Shaping a nanobody against a bacterial DUF1554 domain-containing protein

A site built largely from loops poses a mixed chemical problem. On this bacterial DUF1554 domain-containing protein, glycines and prolines lie beside histidines and charged side chains, so a binder must cover nonpolar surface while compensating polar groups for the water they lose. All structures and binding effects described here are predicted, and none is measured.

The target sequence is: MKQHIFLLAAMAALGVVSSDRGQSIGAEGAQASPAMSFFVTSTGSKTANLGGLRGADKVCRDLASAVGLGNKTWRAYLSAERDPDNGNKPTDARSRIGTGPWSNAKGVVVAKDLDELHARKGDADVFLDERGQRVPGQWPDSPKPTVHDILTGSTADGRVMAGKTCNDWTSEASDQQAQVGHSDGLGPGGDPSGRYAIWNSSHENGSCADTAPRGGAGRIYCFAAK

The starting nanobody is: QVQLVESGGGLVQAGGSLRLSCAASGLVFSLFGVGWFRQAPGKEREFVAAIYDHGFTKYADSVKGRFTISRDNSKNTQYLQMNSLKPEDTAVYYCAASTGDEDLTAERVDYWGQGTQVTVSS

Backbone model:
Amino acid sequence: MKQHIFLLAAMAALGVVSSDRGQSIGAEGAQASPAMSFFVTSTGSKTANLGGLRGADKVCRDLASAVGLGNKTWRAYLSAERDPDNGNKPTDARSRIGTGPWSNAKGVVVAKDLDELHARKGDADVFLDERGQRVPGQWPDSPKPTVHDILTGSTADGRVMAGKTCNDWTSEASDQQAQVGHSDGLGPGGDPSGRYAIWNSSHENGSCADTAPRGGAGRIYCFAAK
Amino acid sequence: QVQLVESGGGLVQAGGSLRLSCAASGLVFSLFGVGWFRQAPGKEREFVAAIYDHGFTKYADSVKGRFTISRDNSKNTQYLQMNSLKPEDTAVYYCAASTGDEDLTAERVDYWGQGTQVTVSS
């Protein structure tokens, strides 16, 4: 019945708050390190209509909040050609995300700064979702379907790629398209161009109406700017 | 509904040439990894050649230098030019496409054609 009267009072007073070193956090389905400042979203969108940069940032915030990190300033890594919050001028994805360092859900450093971030390749064990899971891709024994195509609208150095932002993330049109990168840095082997290794700018997705056919799910990258 | 339709198979003497074609409907070849596999009687289906969205090509070692894959995006058609044919090239040849942007392997092919017989006589 209520040995809990003692437990409730003692739990409030006795250090029931003494940390269970990461196990209670892990047991509740969140494996995010408190240092997490980067993730690939675990959810996606059928179309590239994310509700613009603001809608995409809200997705980042909501997912981070679900793992206890909503107090950071989360930004989607997306470029836009006419950003309403930048006087309808272009906004480069790299300008939205702060200066680093950034760590994934397991506390592994993704990059120390913007230069290192834009020089590195994709990696299935580094570009994790907010719950510490690998994004389904071309790595061994990956679940199907492949969803390693991540929307960016950006060049490899994180700048706006004109005509590849699905009308600044508001389009559901089949004759428009987005630039995507490969979160795991994988694709057909032996390609001398190296394009499939580029986490933020591998190729276009072919359609704003359906993010799936070329190996995506309308997922985005989220970075804590602060 | 995706359809892949092969043509151009047949009987040819060793040293000869054939050109296989595969026309697609319901799928835009220029956006995918597409290619060819083959299967001889009693053997597993094996990779022959692939062409990817930006024009990068791959070949099985056994056909490298003799076969050339190409694509005509205006006709949504891919081709396999097979030169210097050998009796060991005898097989049913299958057009293949993958909707994932991945290596074209038998496990990752999403769409197969019906196959076209190539027979190389000695």

Numbering is sequential along each chain and follows no antibody scheme. Every edit is to the binder, and residues numbered above 122 belong to the target. Each round is compared with the current lead, initially the starting design.

Round 1 combines Asp53→Leu in CDR2 with Thr99→Ile in CDR3, and the variant underperforms in silico. In the lead, Asp53 hydrogen-bonds to target Tyr196 and forms a salt bridge with Arg214, whose backbone pairs with that of Thr99. The variant cannot be placed reliably, but leucine's inability to make the aspartate's polar contacts is a plausible cause.

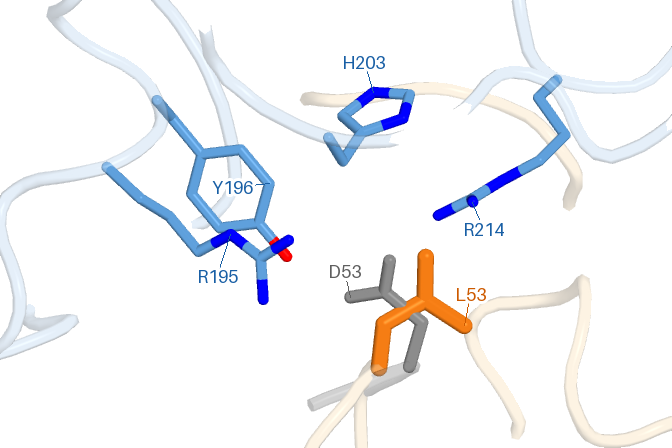
Asp53→Leu is overlaid on the earlier pose near target Arg195, Tyr196 and Arg214, with the old side chain gray, the new one orange and target residues blue. Dashes in these pictures mark polar contacts in a single prediction; the discussion ignores those that don't recur across predictions.

With Leu31→Arg in CDR1 and Tyr52→Ala in CDR2, round 2 makes the modelled interaction much weaker. Leu31 rests against target Arg214, and Tyr52 against Pro188. No dependable pose emerges, though the pair may both crowd like charges together and strip an aromatic cover from the proline.

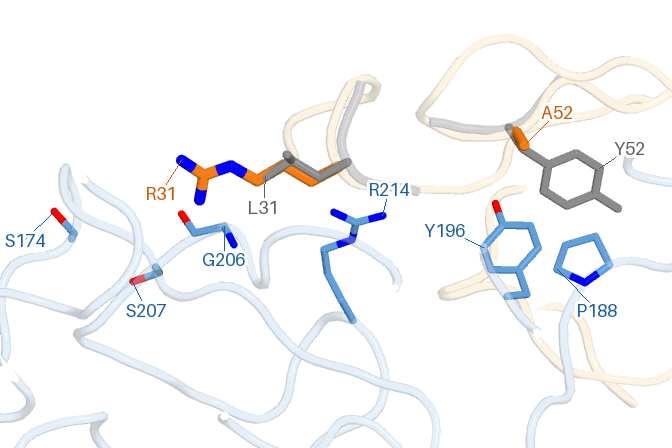
Leu31→Arg and Tyr52→Ala are overlaid on the earlier pose beside target Pro188, Tyr196 and Arg214.

Round 3 introduces Val28→Ile and Phe29→Ser in CDR1, and the modelled interface improves greatly. Neither original residue holds a steady contact, nor does Ile28, but the Ser29 backbone hydrogen-bonds to target Arg214. Binder Phe32 leaves Pro213 and gains Pro188, Tyr196 and His203, while Asp53 loses its salt bridge. The pair may let the loop settle with Phe32 better seated. Both edits are carried forward.

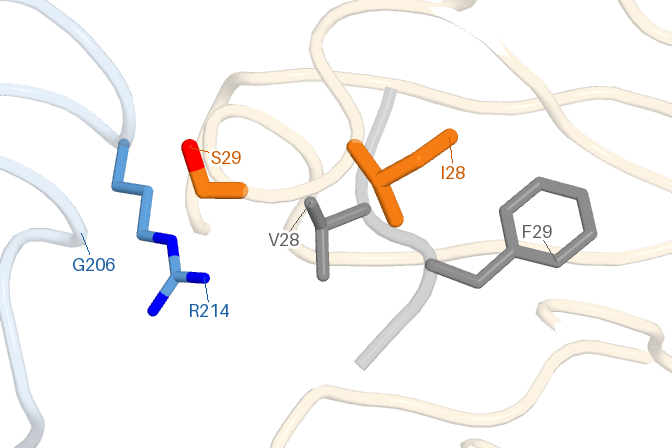
Val28→Ile and Phe29→Ser appear near target Gly206 and Arg214, with the old binder laid onto the new pose.

After Tyr52→Phe and Phe56→Trp in CDR2, the round 4 variant is expected to be a far weaker binder. Tyr52 meets target Pro188, and Phe56 lies along Gly189 to Pro192, where glycines let a flat ring approach the backbone. The new pose is uncertain, and either the missing hydroxyl or the larger ring could be responsible.

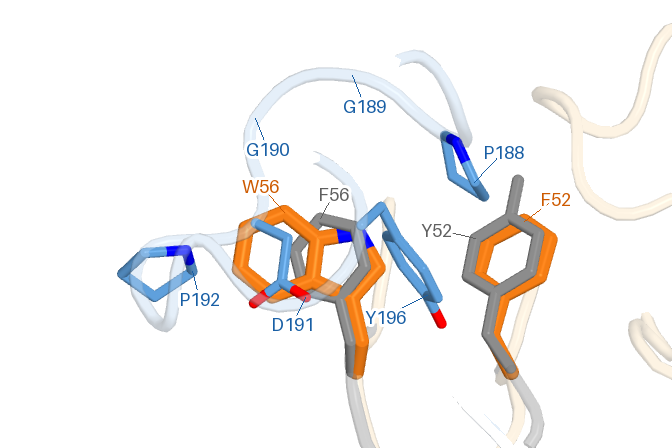
Tyr52→Phe and Phe56→Trp are overlaid on the earlier pose along target Pro188 to Pro192.

Round 5 makes Thr99→Gln, Asp103→Glu and Ala106→Val in CDR3, and the modelled interaction gets stronger. Position 99 exchanges its backbone bond with target Arg214 for packing against Pro213. Glu103 keeps the hydrogen bond to the Gly189 backbone but leaves Pro188, and position 106 has no steady contact either way. Glutamine's reach may help, although its contribution is not isolated. All three edits enter the current lead.

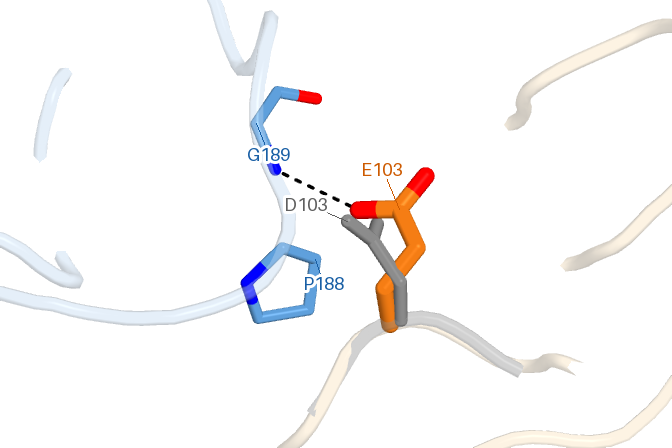
Asp103→Glu is shown beside target Pro188 and Gly189.

In round 6, Phe32→Tyr, Gln99→Leu and Glu102→Tyr cause the modelled interface to deteriorate sharply. Phe32 sits among target Pro188, Tyr196, His203 and Arg214, Gln99 meets Pro213, and CDR3's Glu102 lies against Gln138 while hydrogen-bonding to Thr146. The variant's contacts are unresolved, but an added hydroxyl at 32 or the lost carboxylate at 102 could be costly.

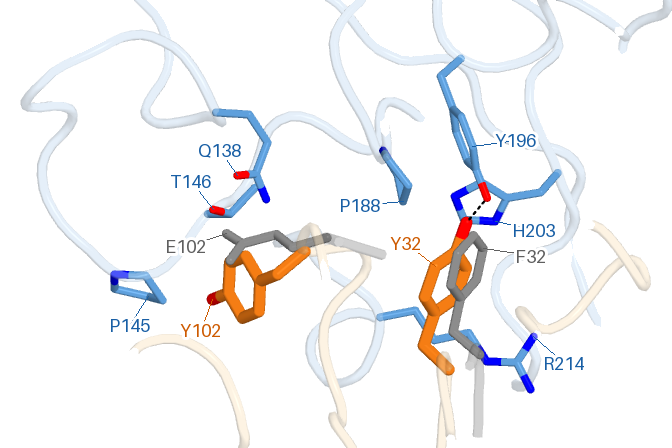
Phe32→Tyr and Glu102→Tyr are shown with target Gln138, Thr146, Pro188, Tyr196 and His203.

Gly100→Ser and Glu102→Asp, both in CDR3, make up round 7 and markedly underperform in silico. Gly100 grazes target Pro213 and Arg214, whereas serine brushes Gln138. Asp102 still meets Gln138 but loses the Thr146 bond, and binder Glu103 gains contact with Pro188. With charge conserved, the shorter reach may matter, as may the loss of glycine's flexibility.

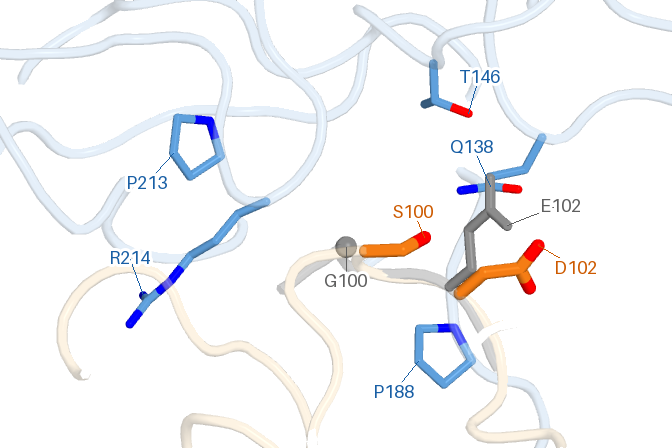
Gly100→Ser and Glu102→Asp appear with target Gln138, Thr146, Pro213 and Arg214.

Round 8 pairs His54→Asp in CDR2 with Asp101→Ser in CDR3, and the modelled interaction gets far weaker. In this lead, His54 leans on target Arg195. Asp101 hydrogen-bonds to Gln138, His148, His182 and His203 and pairs its backbone with that of Arg214, despite the like charge of nearby Asp149. The variant has no trustworthy pose, but a short, neutral serine seems unlikely to sustain that network.

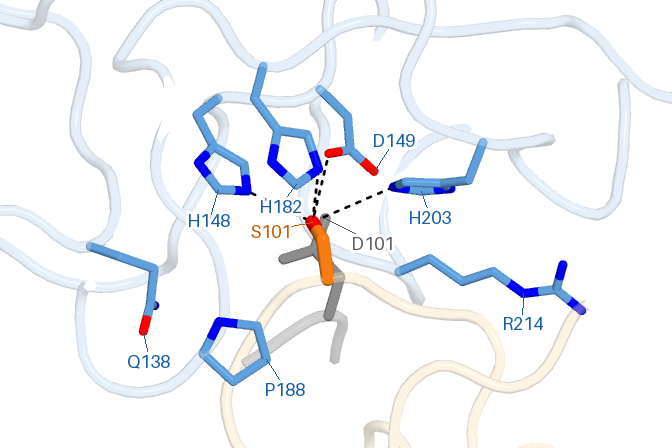
Asp101→Ser is shown among target Gln138, His148, Asp149, His182 and His203.

Round 9 brings Gly33→Ser in CDR1 and Arg108→Asn in CDR3, giving a design expected to be a stronger binder. Position 33 makes no lasting target contact before or after. Arg108 lies near target Lys144, so a neutral asparagine may relieve repulsion without making a steady contact itself, though serine could also contribute indirectly. Both edits are kept.

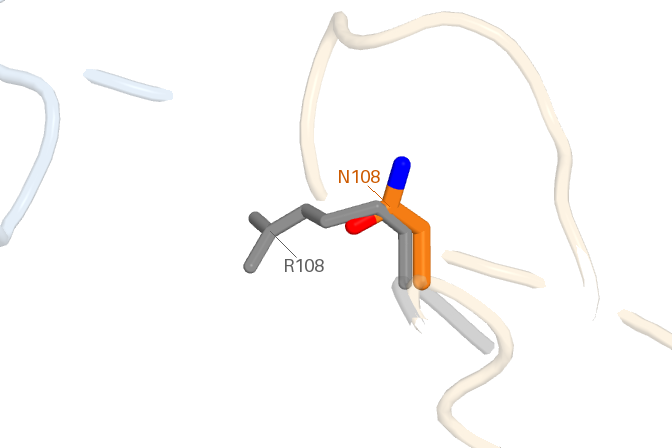
Arg108→Asn is shown with no target residue close enough to be drawn.

Under Phe32→Trp and Glu102→Leu in round 10, the modelled interface deteriorates severely. Tryptophan holds none of the phenylalanine's contacts, suggesting that it is too large for the space. Leu102 touches target Gln138 and Thr146 without the hydrogen bond. Elsewhere, binder Ser29, Asp53 and Phe56 lose contacts, and gains such as the restored salt bridge from Asp53 to Arg214 evidently do not compensate.

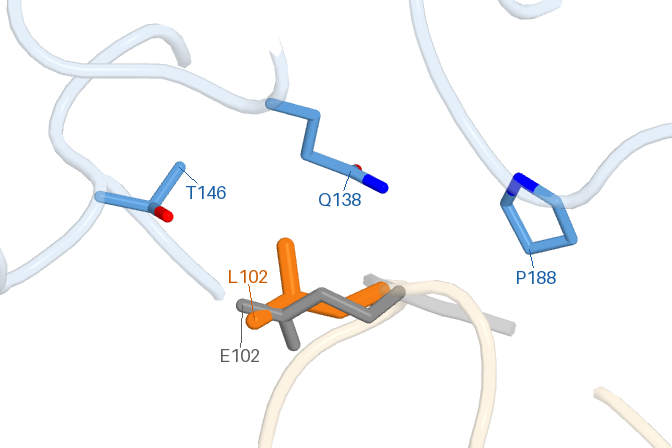
Glu102→Leu appears beside target Gln138, Thr146 and Pro188.

Round 11 combines the reversion Ile28→Val with His54→Ala and underperforms in silico. Position 28 remains without a steady contact. In the current lead, His54 hydrogen-bonds to target Asp191 and Tyr196 and lies against Arg195 and Tyr196. Alanine retains only the Arg195 contact, and binder Phe56 slips off Gly189. The lost histidine bonds are the likelier explanation.

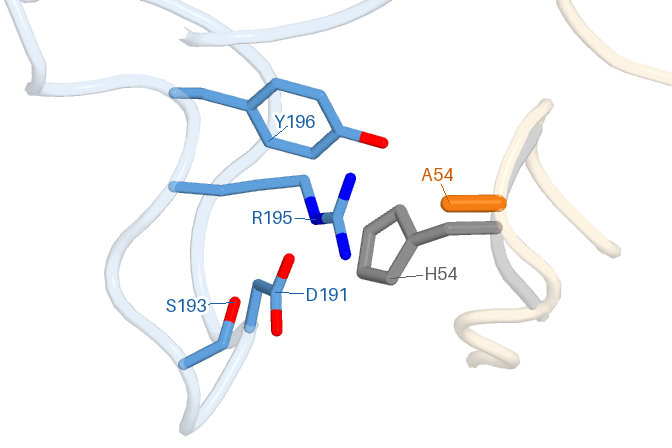
His54→Ala is shown with target Asp191, Arg195 and Tyr196.

Ser30→Arg in CDR1 and Asp53→Arg in CDR2 leave the modelled interaction much weaker in round 12. The Ser30 backbone bonds to target Arg214, and Asp53 to Tyr196. Although the variant's placement is unclear, long positive side chains probably fit poorly near Arg195 and Arg214.

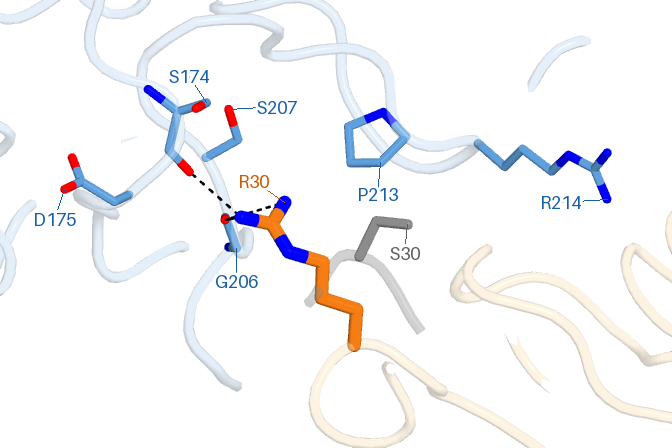
Ser30→Arg appears near target Gly206, Ser207, Pro213 and Arg214.

Round 13 applies Asp53→Ile and Gly100→Glu, and the result is expected to be a much weaker binder. Isoleucine's side chain cannot hydrogen-bond to target Tyr196, and glutamate adds bulk and charge where glycine skims Pro213 and Arg214. Without a reliable pose, both explanations remain tentative.

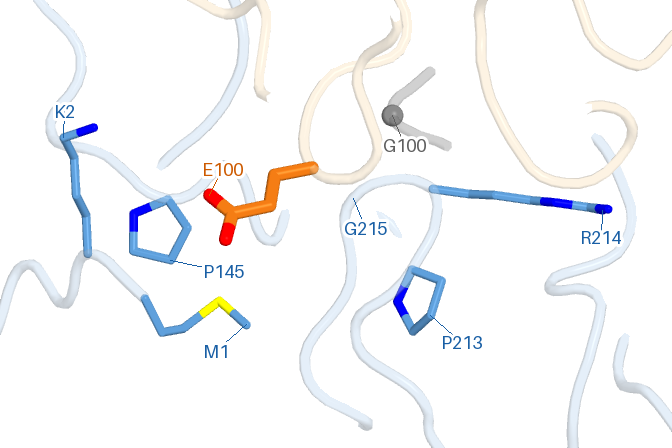
Gly100→Glu is shown with target Pro145, Pro213, Arg214 and Gly215.

With Gly100→Arg and Glu102→Gly, round 14 underperforms heavily in silico. Arg100 only grazes target Pro213 and Arg214, as glycine does, so its contacts explain little. Gly102 gives up the Thr146 bond and merely brushes Gln138 and Pro188, which may account for the decline. Binder Glu103 gains Pro188, while Phe56 loses Gly189.

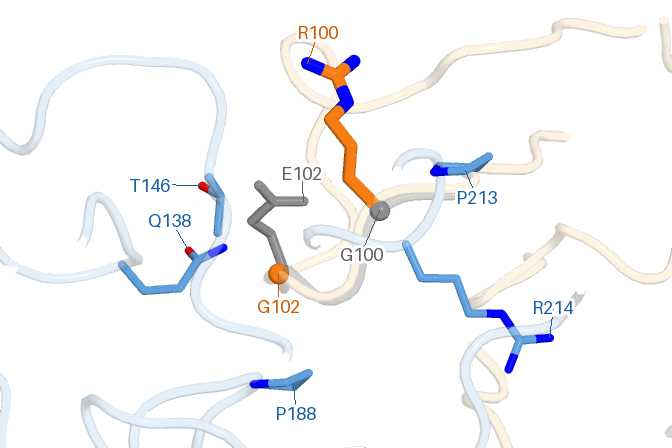
Gly100→Arg and Glu102→Gly appear with target Gln138, Thr146, Pro213 and Arg214.

Round 15 joins His54→Phe to Glu102→Asp, and the modelled interface deteriorates greatly. Phenylalanine lies against target Arg195 and His203 but cannot reproduce the hydrogen bonds to Asp191 and Tyr196. Asp102 again meets Gln138 without bonding to Thr146, and binder Ser30 loses its bond to Arg214. Packing alone appears to be a poor substitute for these polar contacts.

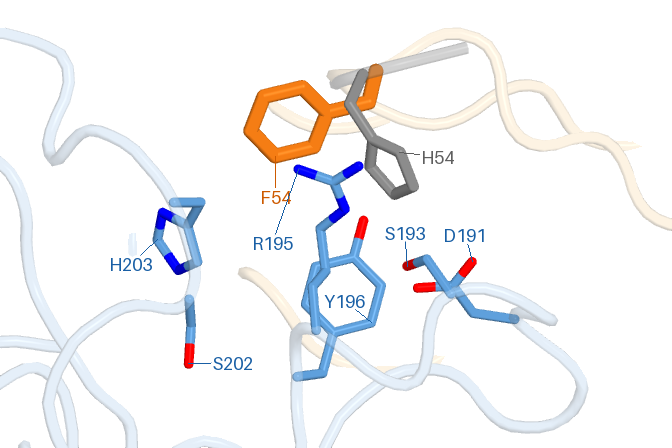
His54→Phe is shown among target Asp191, Arg195, Tyr196 and His203.

The best design overall is the lead from round 9, carrying Val28→Ile, Phe29→Ser, Gly33→Ser, Thr99→Gln, Asp103→Glu, Ala106→Val and Arg108→Asn. It far outperforms the start in silico, and its interface is predicted with confidence.

Its sequence is: QVQLVESGGGLVQAGGSLRLSCAASGLISSLFSVGWFRQAPGKEREFVAAIYDHGFTKYADSVKGRFTISRDNSKNTQYLQMNSLKPEDTAVYYCAASQGDEELTVENVDYWGQGTQVTVSS

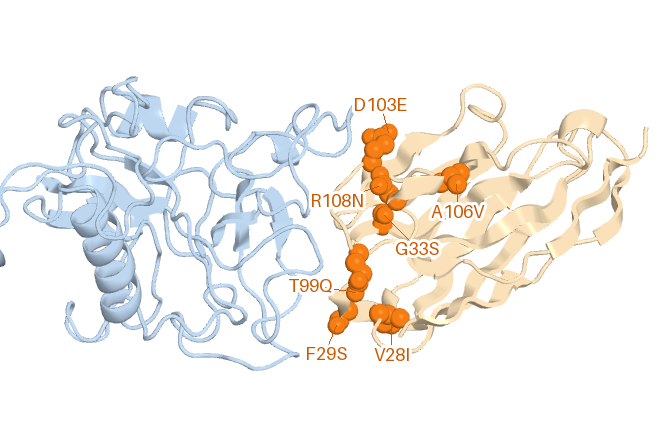
The final complex shows the target in pale blue and the binder in pale orange, with side chains that differ from the start as orange spheres.

Against this target, the predictions favor aromatic rings of closely matched size. Binder Phe32 fits among Pro188, Tyr196, His203 and Arg214, Tyr52 covers Pro188, and Phe56 follows Gly189 to Pro192. They also favor polar side chains with suitable reach: Asp53 for Tyr196, His54 for Asp191 and Tyr196, Asp101 for Gln138 and the histidine cluster, and Glu102 for Thr146. Around these, the backbone of binder residues 29 to 31 holds Arg214, Gln99 meets Pro213, and Lys58 and Glu103 bond to the Gly189 backbone.

The preferred models have serine at binder position 29, glycine at 100 and a neutral residue at 108. They argue against enlarging the rings at 32 and 56, shortening Glu102, replacing the hydrogen-bonding side chains with hydrophobic ones, and placing arginine near the target's positive charges. Because every round changes several residues together, each single-position preference remains an inference.